User: What surface does this nanobody cover on its target, a J domain-containing protein from a Deltaproteobacteria bacterium?

Target: MWCLQGDSSSPAGRDEVKERPNFGEIDAARKLLGLGEEATLEEIKGSYRRLSRKYHPDLCHEEKKACEEMMRKINWAYETLISYVRNYRFSFREEDVRRSDPEEPLRRFYRDWMWGKEAK

Starting nanobody: QVQLVESGGGVVQPGRSLRLSCAASGSLSGVFTMGWYRQAPGKQRELVASIIIGNGDTNYADSVKGRFTISRDNSKNTMYLQMNSLKPEDTAVYYCYAEKVIGQGLTPENLEYYWGQGTQVTVSS

Structure prediction before any mutation:
């Protein structure tokens, strides 16, 4: 027999104080950094360093205000992608870690070869 | 595909204030910068202020720093330019603009710019 539970109002939805980048912001940011639809953190950092050097006020002599504006865009794009990376929830479950490892097929082959299918 | 409509221009005396509005509509996905340019008679169009949509970071021309403030109301897709302590040299047509990324890299072919029709600001005795 079912019974009434306590108040089912949704107070949890009221703790969304922080702004998270949406898809439109992430997509614009990765494009500005010249990245494809996938990139490692090191590729994001590498693009940021390359563009920052190119548009640094000391190195971008002829149009100082334009270079400053470009640097602001580059900084925003980097901050946006880093925020996405920092708030990404990685799964530590064995199957998910194994699936994400590019070397996992090789390790699985070695295990199967050494112990066979019936190994535990 | 992005439409921008300015309002709030007019004729005012030196030292007074005006607030410009820019209402944005249409396909706004990918717009990451908005701002204001102005063009005085016989002069080239110059950047007045800009704001990066995602983080609110602002930039101002040296001639308006401390007097002008750019801001946004995210709920209305509206950007504002509060212009205080107006001077005769602020007289110009003010244009709202939006910048949208459409390709990879910071090159002109990967960026689209949208402009409003402009609103006249005249500061005179």

Reply: It covers a mostly helical patch where the target's L32, M70, I74 and W76 lie among the charged K31, E69, R72 and K73. Numbering is sequential along each chain, with no antibody scheme. Every structure and outcome here is computed, not measured.

User: The first trial is E99G. What happens?

Reply: The binder's E99, in CDR3, forms a salt bridge with target K73. With glycine there, predicted binding is greatly reduced, and the nanobody cannot be placed reliably. The charge pair probably helps anchor it. The starting design remains the running best.

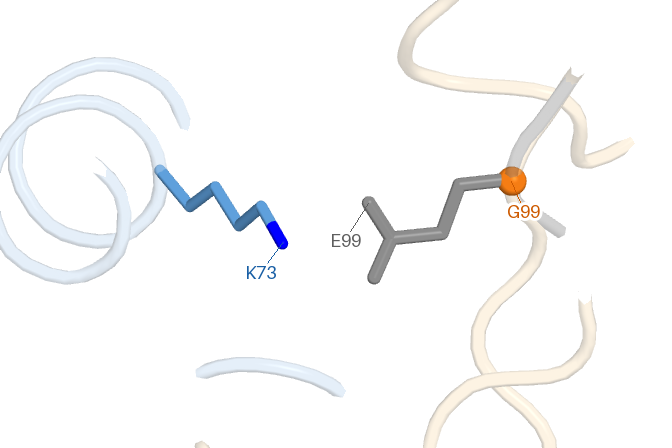
E99G is laid onto the earlier pose beside target K73, with the old side chain gray, the new residue orange and the target's residues blue. These views use one predicted model apiece and draw its polar contacts as dashes; the discussion ignores those that don't recur across predictions.

User: What about I51Y with G103H?

Reply: I51 in CDR2 grazes target R72, and G103 in CDR3 grazes target K31. The pair is predicted to be deleterious and is dropped. No dependable pose emerges to show which swap is responsible.

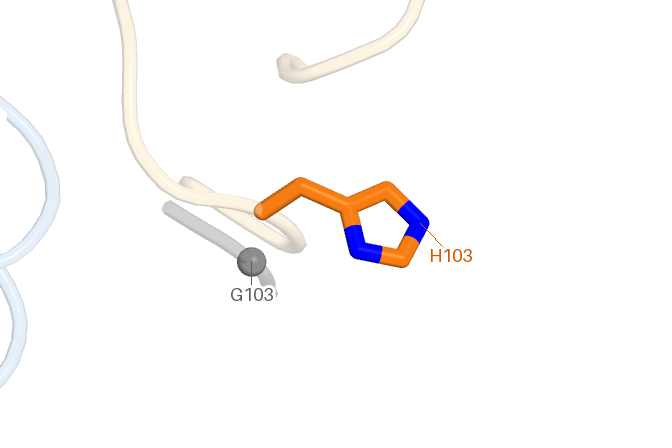
G103H is shown with no target residue near enough to draw.

User: And I52F?

Reply: I52 in CDR2 rests against target R72 and W76. The variant is a better predicted binder and becomes the running best. The pose shifts, and both F52 and binder L106 reach target K73. The ring probably suits the tryptophan and the long basic side chains, outweighing lost contacts that include binder D57's salt bridge to target R72.

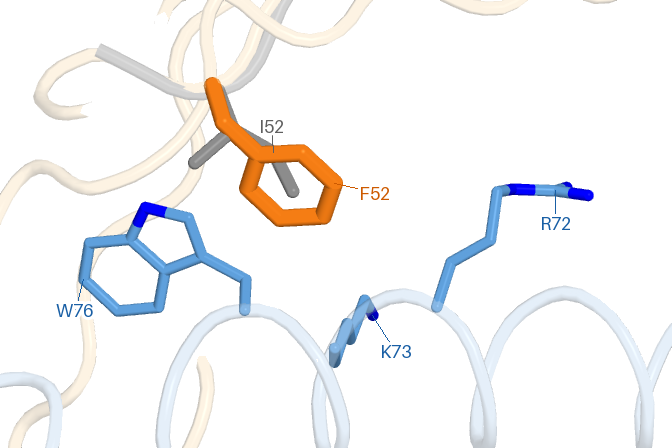
I52F appears with target R72, K73 and W76, the old binder laid onto the new pose.

User: How do F32Y and I53S fare together?

Reply: F32 in CDR1 lies against target L32, K73 and W76, while I53 in CDR2 brushes target E25. Predicted binding is essentially unchanged, so neither is kept. Y32 retains the same partners, and S53 hydrogen-bonds to target E25 and, through its backbone, W76. The added bonds bring no evident net gain.

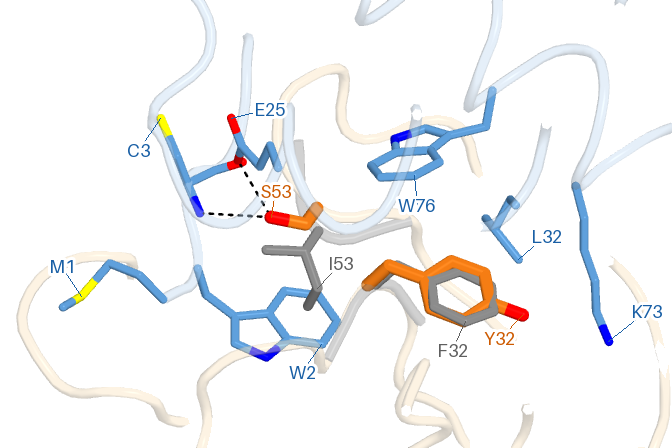
F32Y and I53S are shown with target residues including E25, L32, K73 and W76.

User: What does L106S do?

Reply: L106 in CDR3 sits against target M70, K73 and I74, its backbone bonded to Y55. The variant is predicted to bind more weakly and is set aside. In a shifted pose, serine hydrogen-bonds to the backbone of target L32 and meets L51, M70 and I74. A small polar group probably fills this greasy site less well.

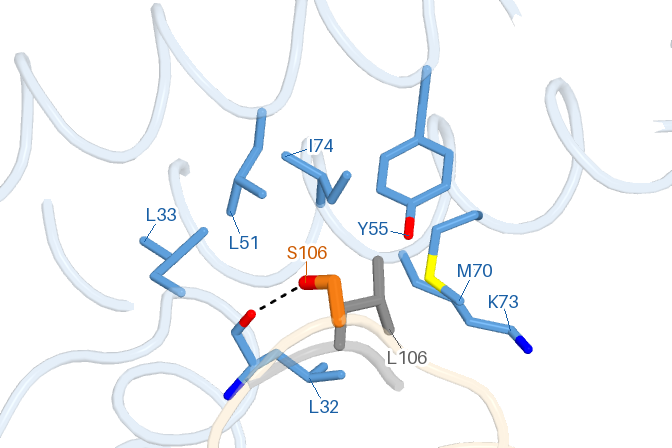
L106S is shown among target L32, L51, Y55, M70, K73 and I74.

User: What about F52L?

Reply: The binder's F52 contacts target R72, K73 and W76. Leucine makes a far poorer predicted binder, with no reliable placement, so phenylalanine stays. Since isoleucine also trails it, a broad, flat ring seems to offer something beyond hydrophobicity.

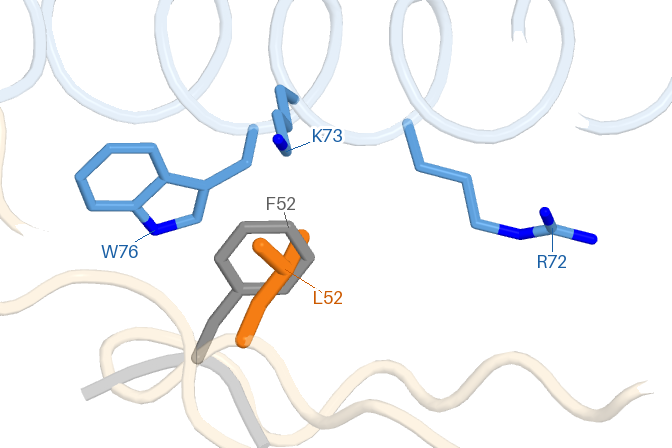
F52L is shown beside target R72, K73 and W76.

User: Suppose CDR1 takes F32W and M34F.

Reply: F32 touches target L32, K73 and W76, whereas M34 has no lasting target contact. The predicted effect is strongly negative, and both are discarded. The pose moves, W32 trades target K73 and W76 for A28, and binder V101 loses target A28 and K31. Extra bulk at either position may displace the loops.

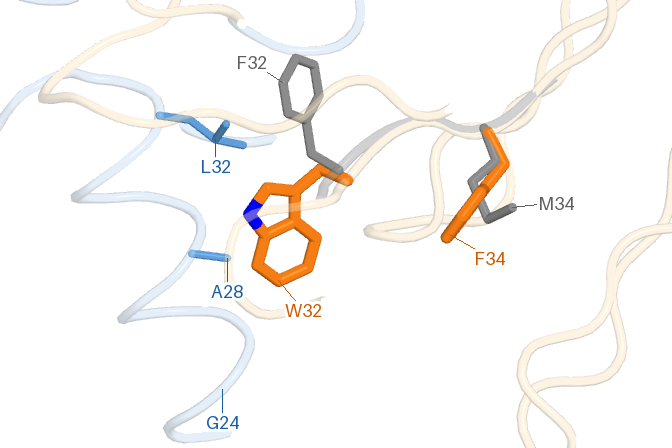
F32W and M34F appear with target G24, A28 and L32, the old binder laid onto the new pose.

User: How does V101Y turn out?

Reply: V101 in CDR3 nestles against target A28, K31 and L32. Predicted binding is sharply reduced, and valine stays. There is no trustworthy pose to inspect, but tyrosine may be too large to fit against this helix.

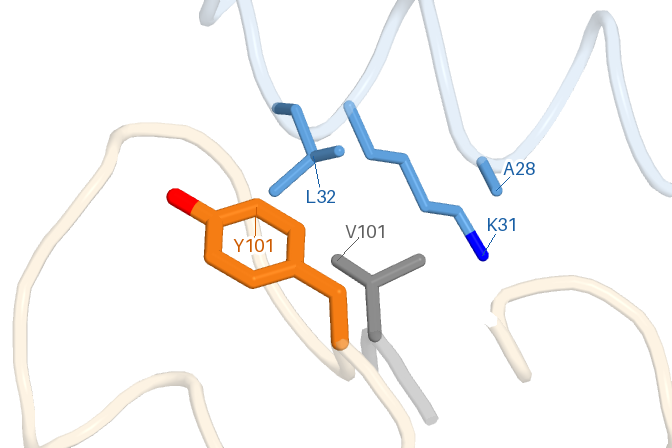
V101Y is shown against target A28, K31 and L32.

User: And F52I, G56N and Y113E in one trial?

Reply: F52 lies on target R72, K73 and W76. G56 in CDR2 just reaches target Q5, and Y113 in CDR3 just reaches target K73. The combination is predicted to be highly deleterious and is not kept. Its placement is uncertain. Losing the ring plausibly contributes, though the swaps are not separated here.

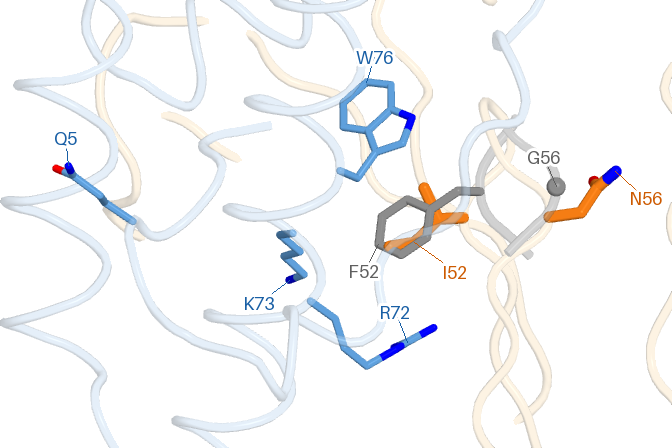
F52I and G56N are shown with target Q5, R72, K73 and W76.

User: What about I53S paired with Q104I?

Reply: I53 brushes target E25, and Q104 in CDR3 skims target R30, K31, G34, L35 and G36. Predicted binding is improved, so both join F52 in the running best. The pose shifts, S53 bonds to target E25 and W76 as before, and I104 settles on target G34. Glycine leaves the backbone exposed, which may suit a nonpolar neighbor, but this trial alone cannot assign credit.

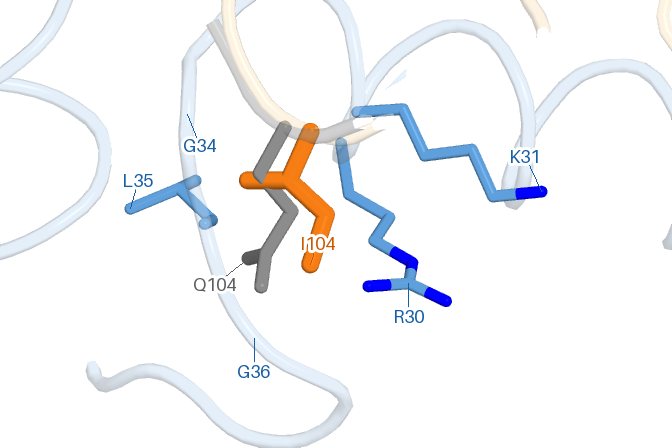
Q104I is shown near target R30, K31, G34, L35 and G36.

User: What follows from E99R?

Reply: Binder E99 still pairs with target K73. The variant is predicted to bind much more weakly, so glutamate stays. Arginine finds a salt bridge with target E69 but puts positive charge beside K73, which loses a hydrogen bond from binder Y113. Together with E99G, this suggests that complementing the lysine matters.

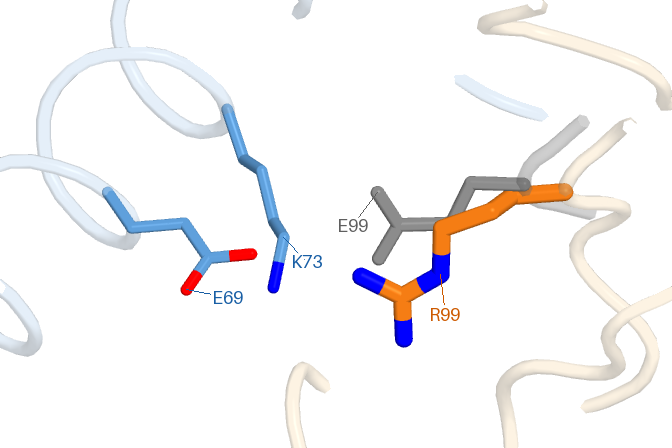
E99R is shown with target E69 and K73.

User: And G56N by itself?

Reply: Binder G56 now has no persistent target contact. The swap is predicted to be neutral and is not carried forward. The pose shifts, but asparagine finds no steady partner either. That makes it a less likely cause of the earlier triple swap's result, although the background differs.

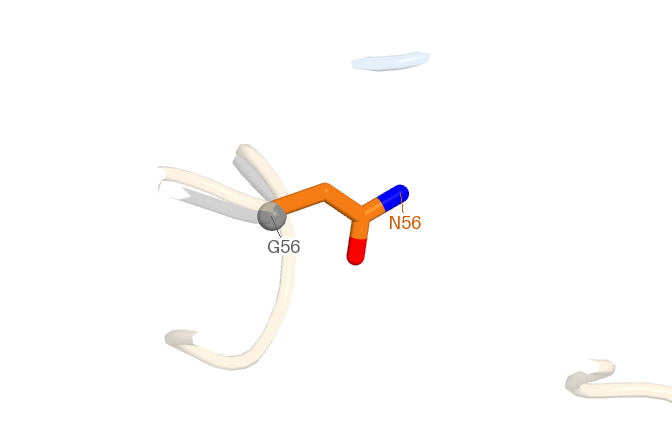
G56N is shown with no target residue within drawing range.

User: What happens with the reversal S53I?

Reply: Binder S53 hydrogen-bonds to target E25, and its backbone to W76. Predicted binding is about the same, and serine stays. Isoleucine keeps the backbone bond, while target E25 loses its bonds to binder positions 53 and 54. Those appear dispensable, which points to Q104I as the likely source of the earlier gain.

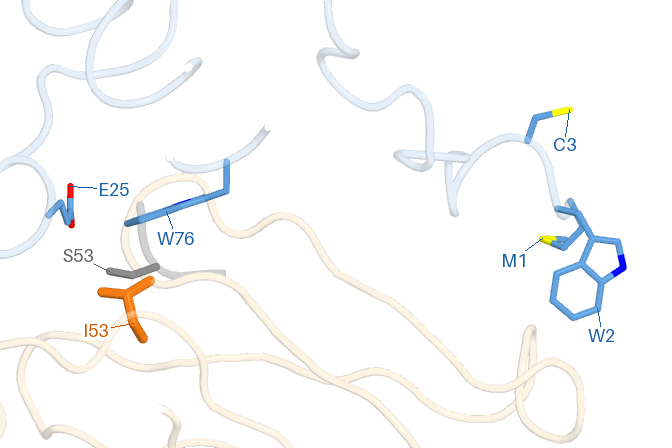
S53I is shown with target M1, W2, C3, E25 and W76.

User: How about T33S, D57G and L106I?

Reply: T33 in CDR1 has no steady partner, D57 in CDR2 sits near the like-charged target E79, and L106 contacts target Y55, M70 and I74. This variant is predicted to bind more tightly and becomes the running best. I106 meets target L32, L51, M70, K73 and I74, with backbone bonds to L32 and Y55, while S33 and G57 make no lasting contact. Fuller packing and relief of repulsion are both plausible, but no swap is isolated.

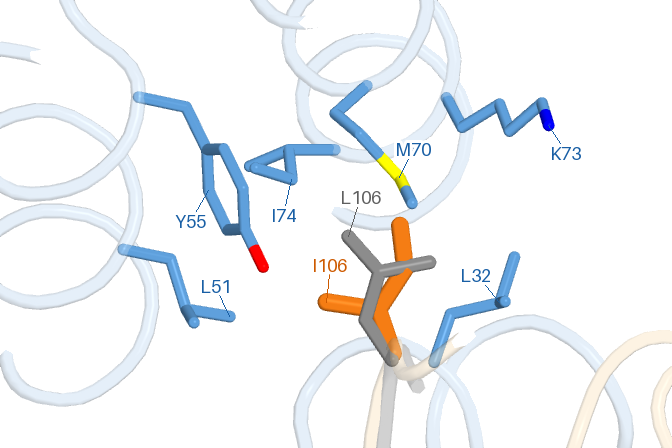
L106I is shown among target L32, L51, Y55, M70, K73 and I74.

User: What do F52M, I104P and Y113H do together?

Reply: F52 lies against target R72, K73 and W76, I104 rests on target G34, and Y113 hydrogen-bonds to target K73. The result is a poorer predicted binder, so the running best stands. M52 and P104 keep those partners, but H113 loses its bond, and binder I106 loses target L51 and the backbone bond to L32. A loosened CDR3 or the missing ring at 52 could be responsible.

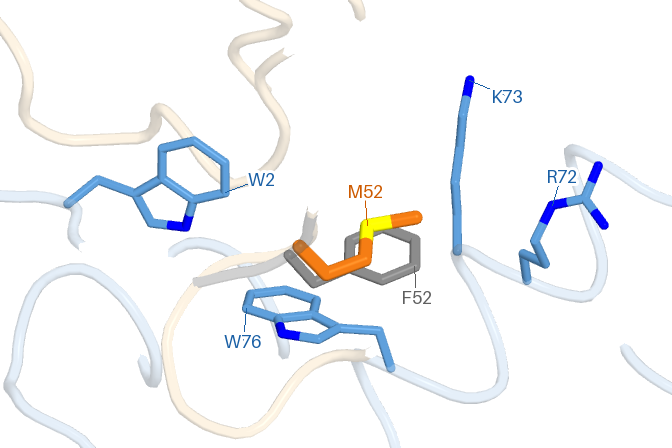
F52M is shown beside target W2, R72, K73 and W76.

User: And G30L with S33T?

Reply: In CDR1, G30 lightly touches target A28, and S33 has no steady contact. The predicted effect is strongly negative, and neither is kept. No reliable pose is found. Since earlier designs accommodate T33, crowding or lost flexibility from leucine is the likelier cause, though it is not tested alone.

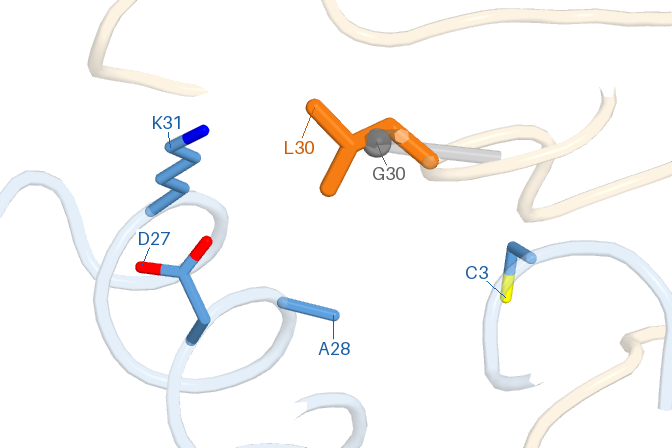
G30L is shown near target C3, D27, A28 and K31.

User: Which design is best overall?

Reply: The one carrying T33S, I52F, I53S, D57G, Q104I and L106I. It is a far better predicted binder than the start, with a confidently modelled interface.

Its sequence is: QVQLVESGGGVVQPGRSLRLSCAASGSLSGVFSMGWYRQAPGKQRELVASIFSGNGGTNYADSVKGRFTISRDNSKNTMYLQMNSLKPEDTAVYYCYAEKVIGIGITPENLEYYWGQGTQVTVSS

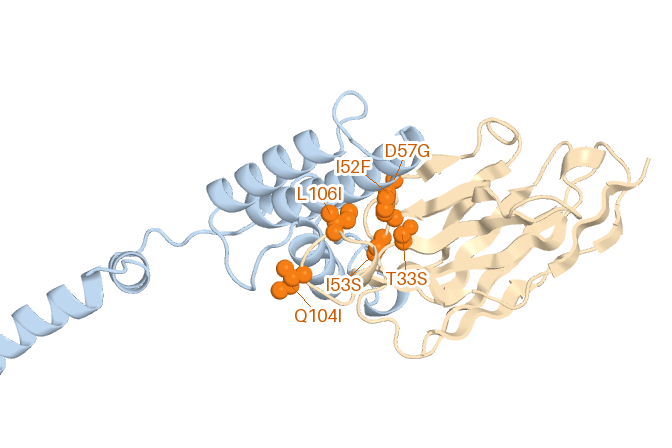
The whole final complex shows the target in pale blue and the binder in pale orange, with side chains that differ from the start as orange spheres.

User: So what does this target want from a binder?

Reply: The predictions favor close nonpolar packing around a well-partnered target K73. That means glutamate at binder position 99 for the salt bridge, probably supported by the hydrogen bond from Y113, and phenylalanine at 52 against target R72, K73 and W76. Binder position 32 appears to accept phenylalanine or tyrosine over target L32, K73 and W76.

In CDR3, they favor branched hydrophobic side chains: a compact valine at 101, isoleucine at 104 against target G34, and isoleucine or leucine at 106 against target M70 and I74. Binder positions 53 and 56 tolerate the alternatives tried, and extra hydrogen bonds do not by themselves improve predicted binding.

They disfavor removing or reversing the charge at binder position 99, replacing the ring at 52 with an aliphatic side chain, a bulky ring at 101, and a small polar residue at 106. More tentatively, since the evidence comes from combined swaps, they argue against added bulk at CDR1 positions 30, 32 and 34, and against an acidic residue at 57 facing target E79.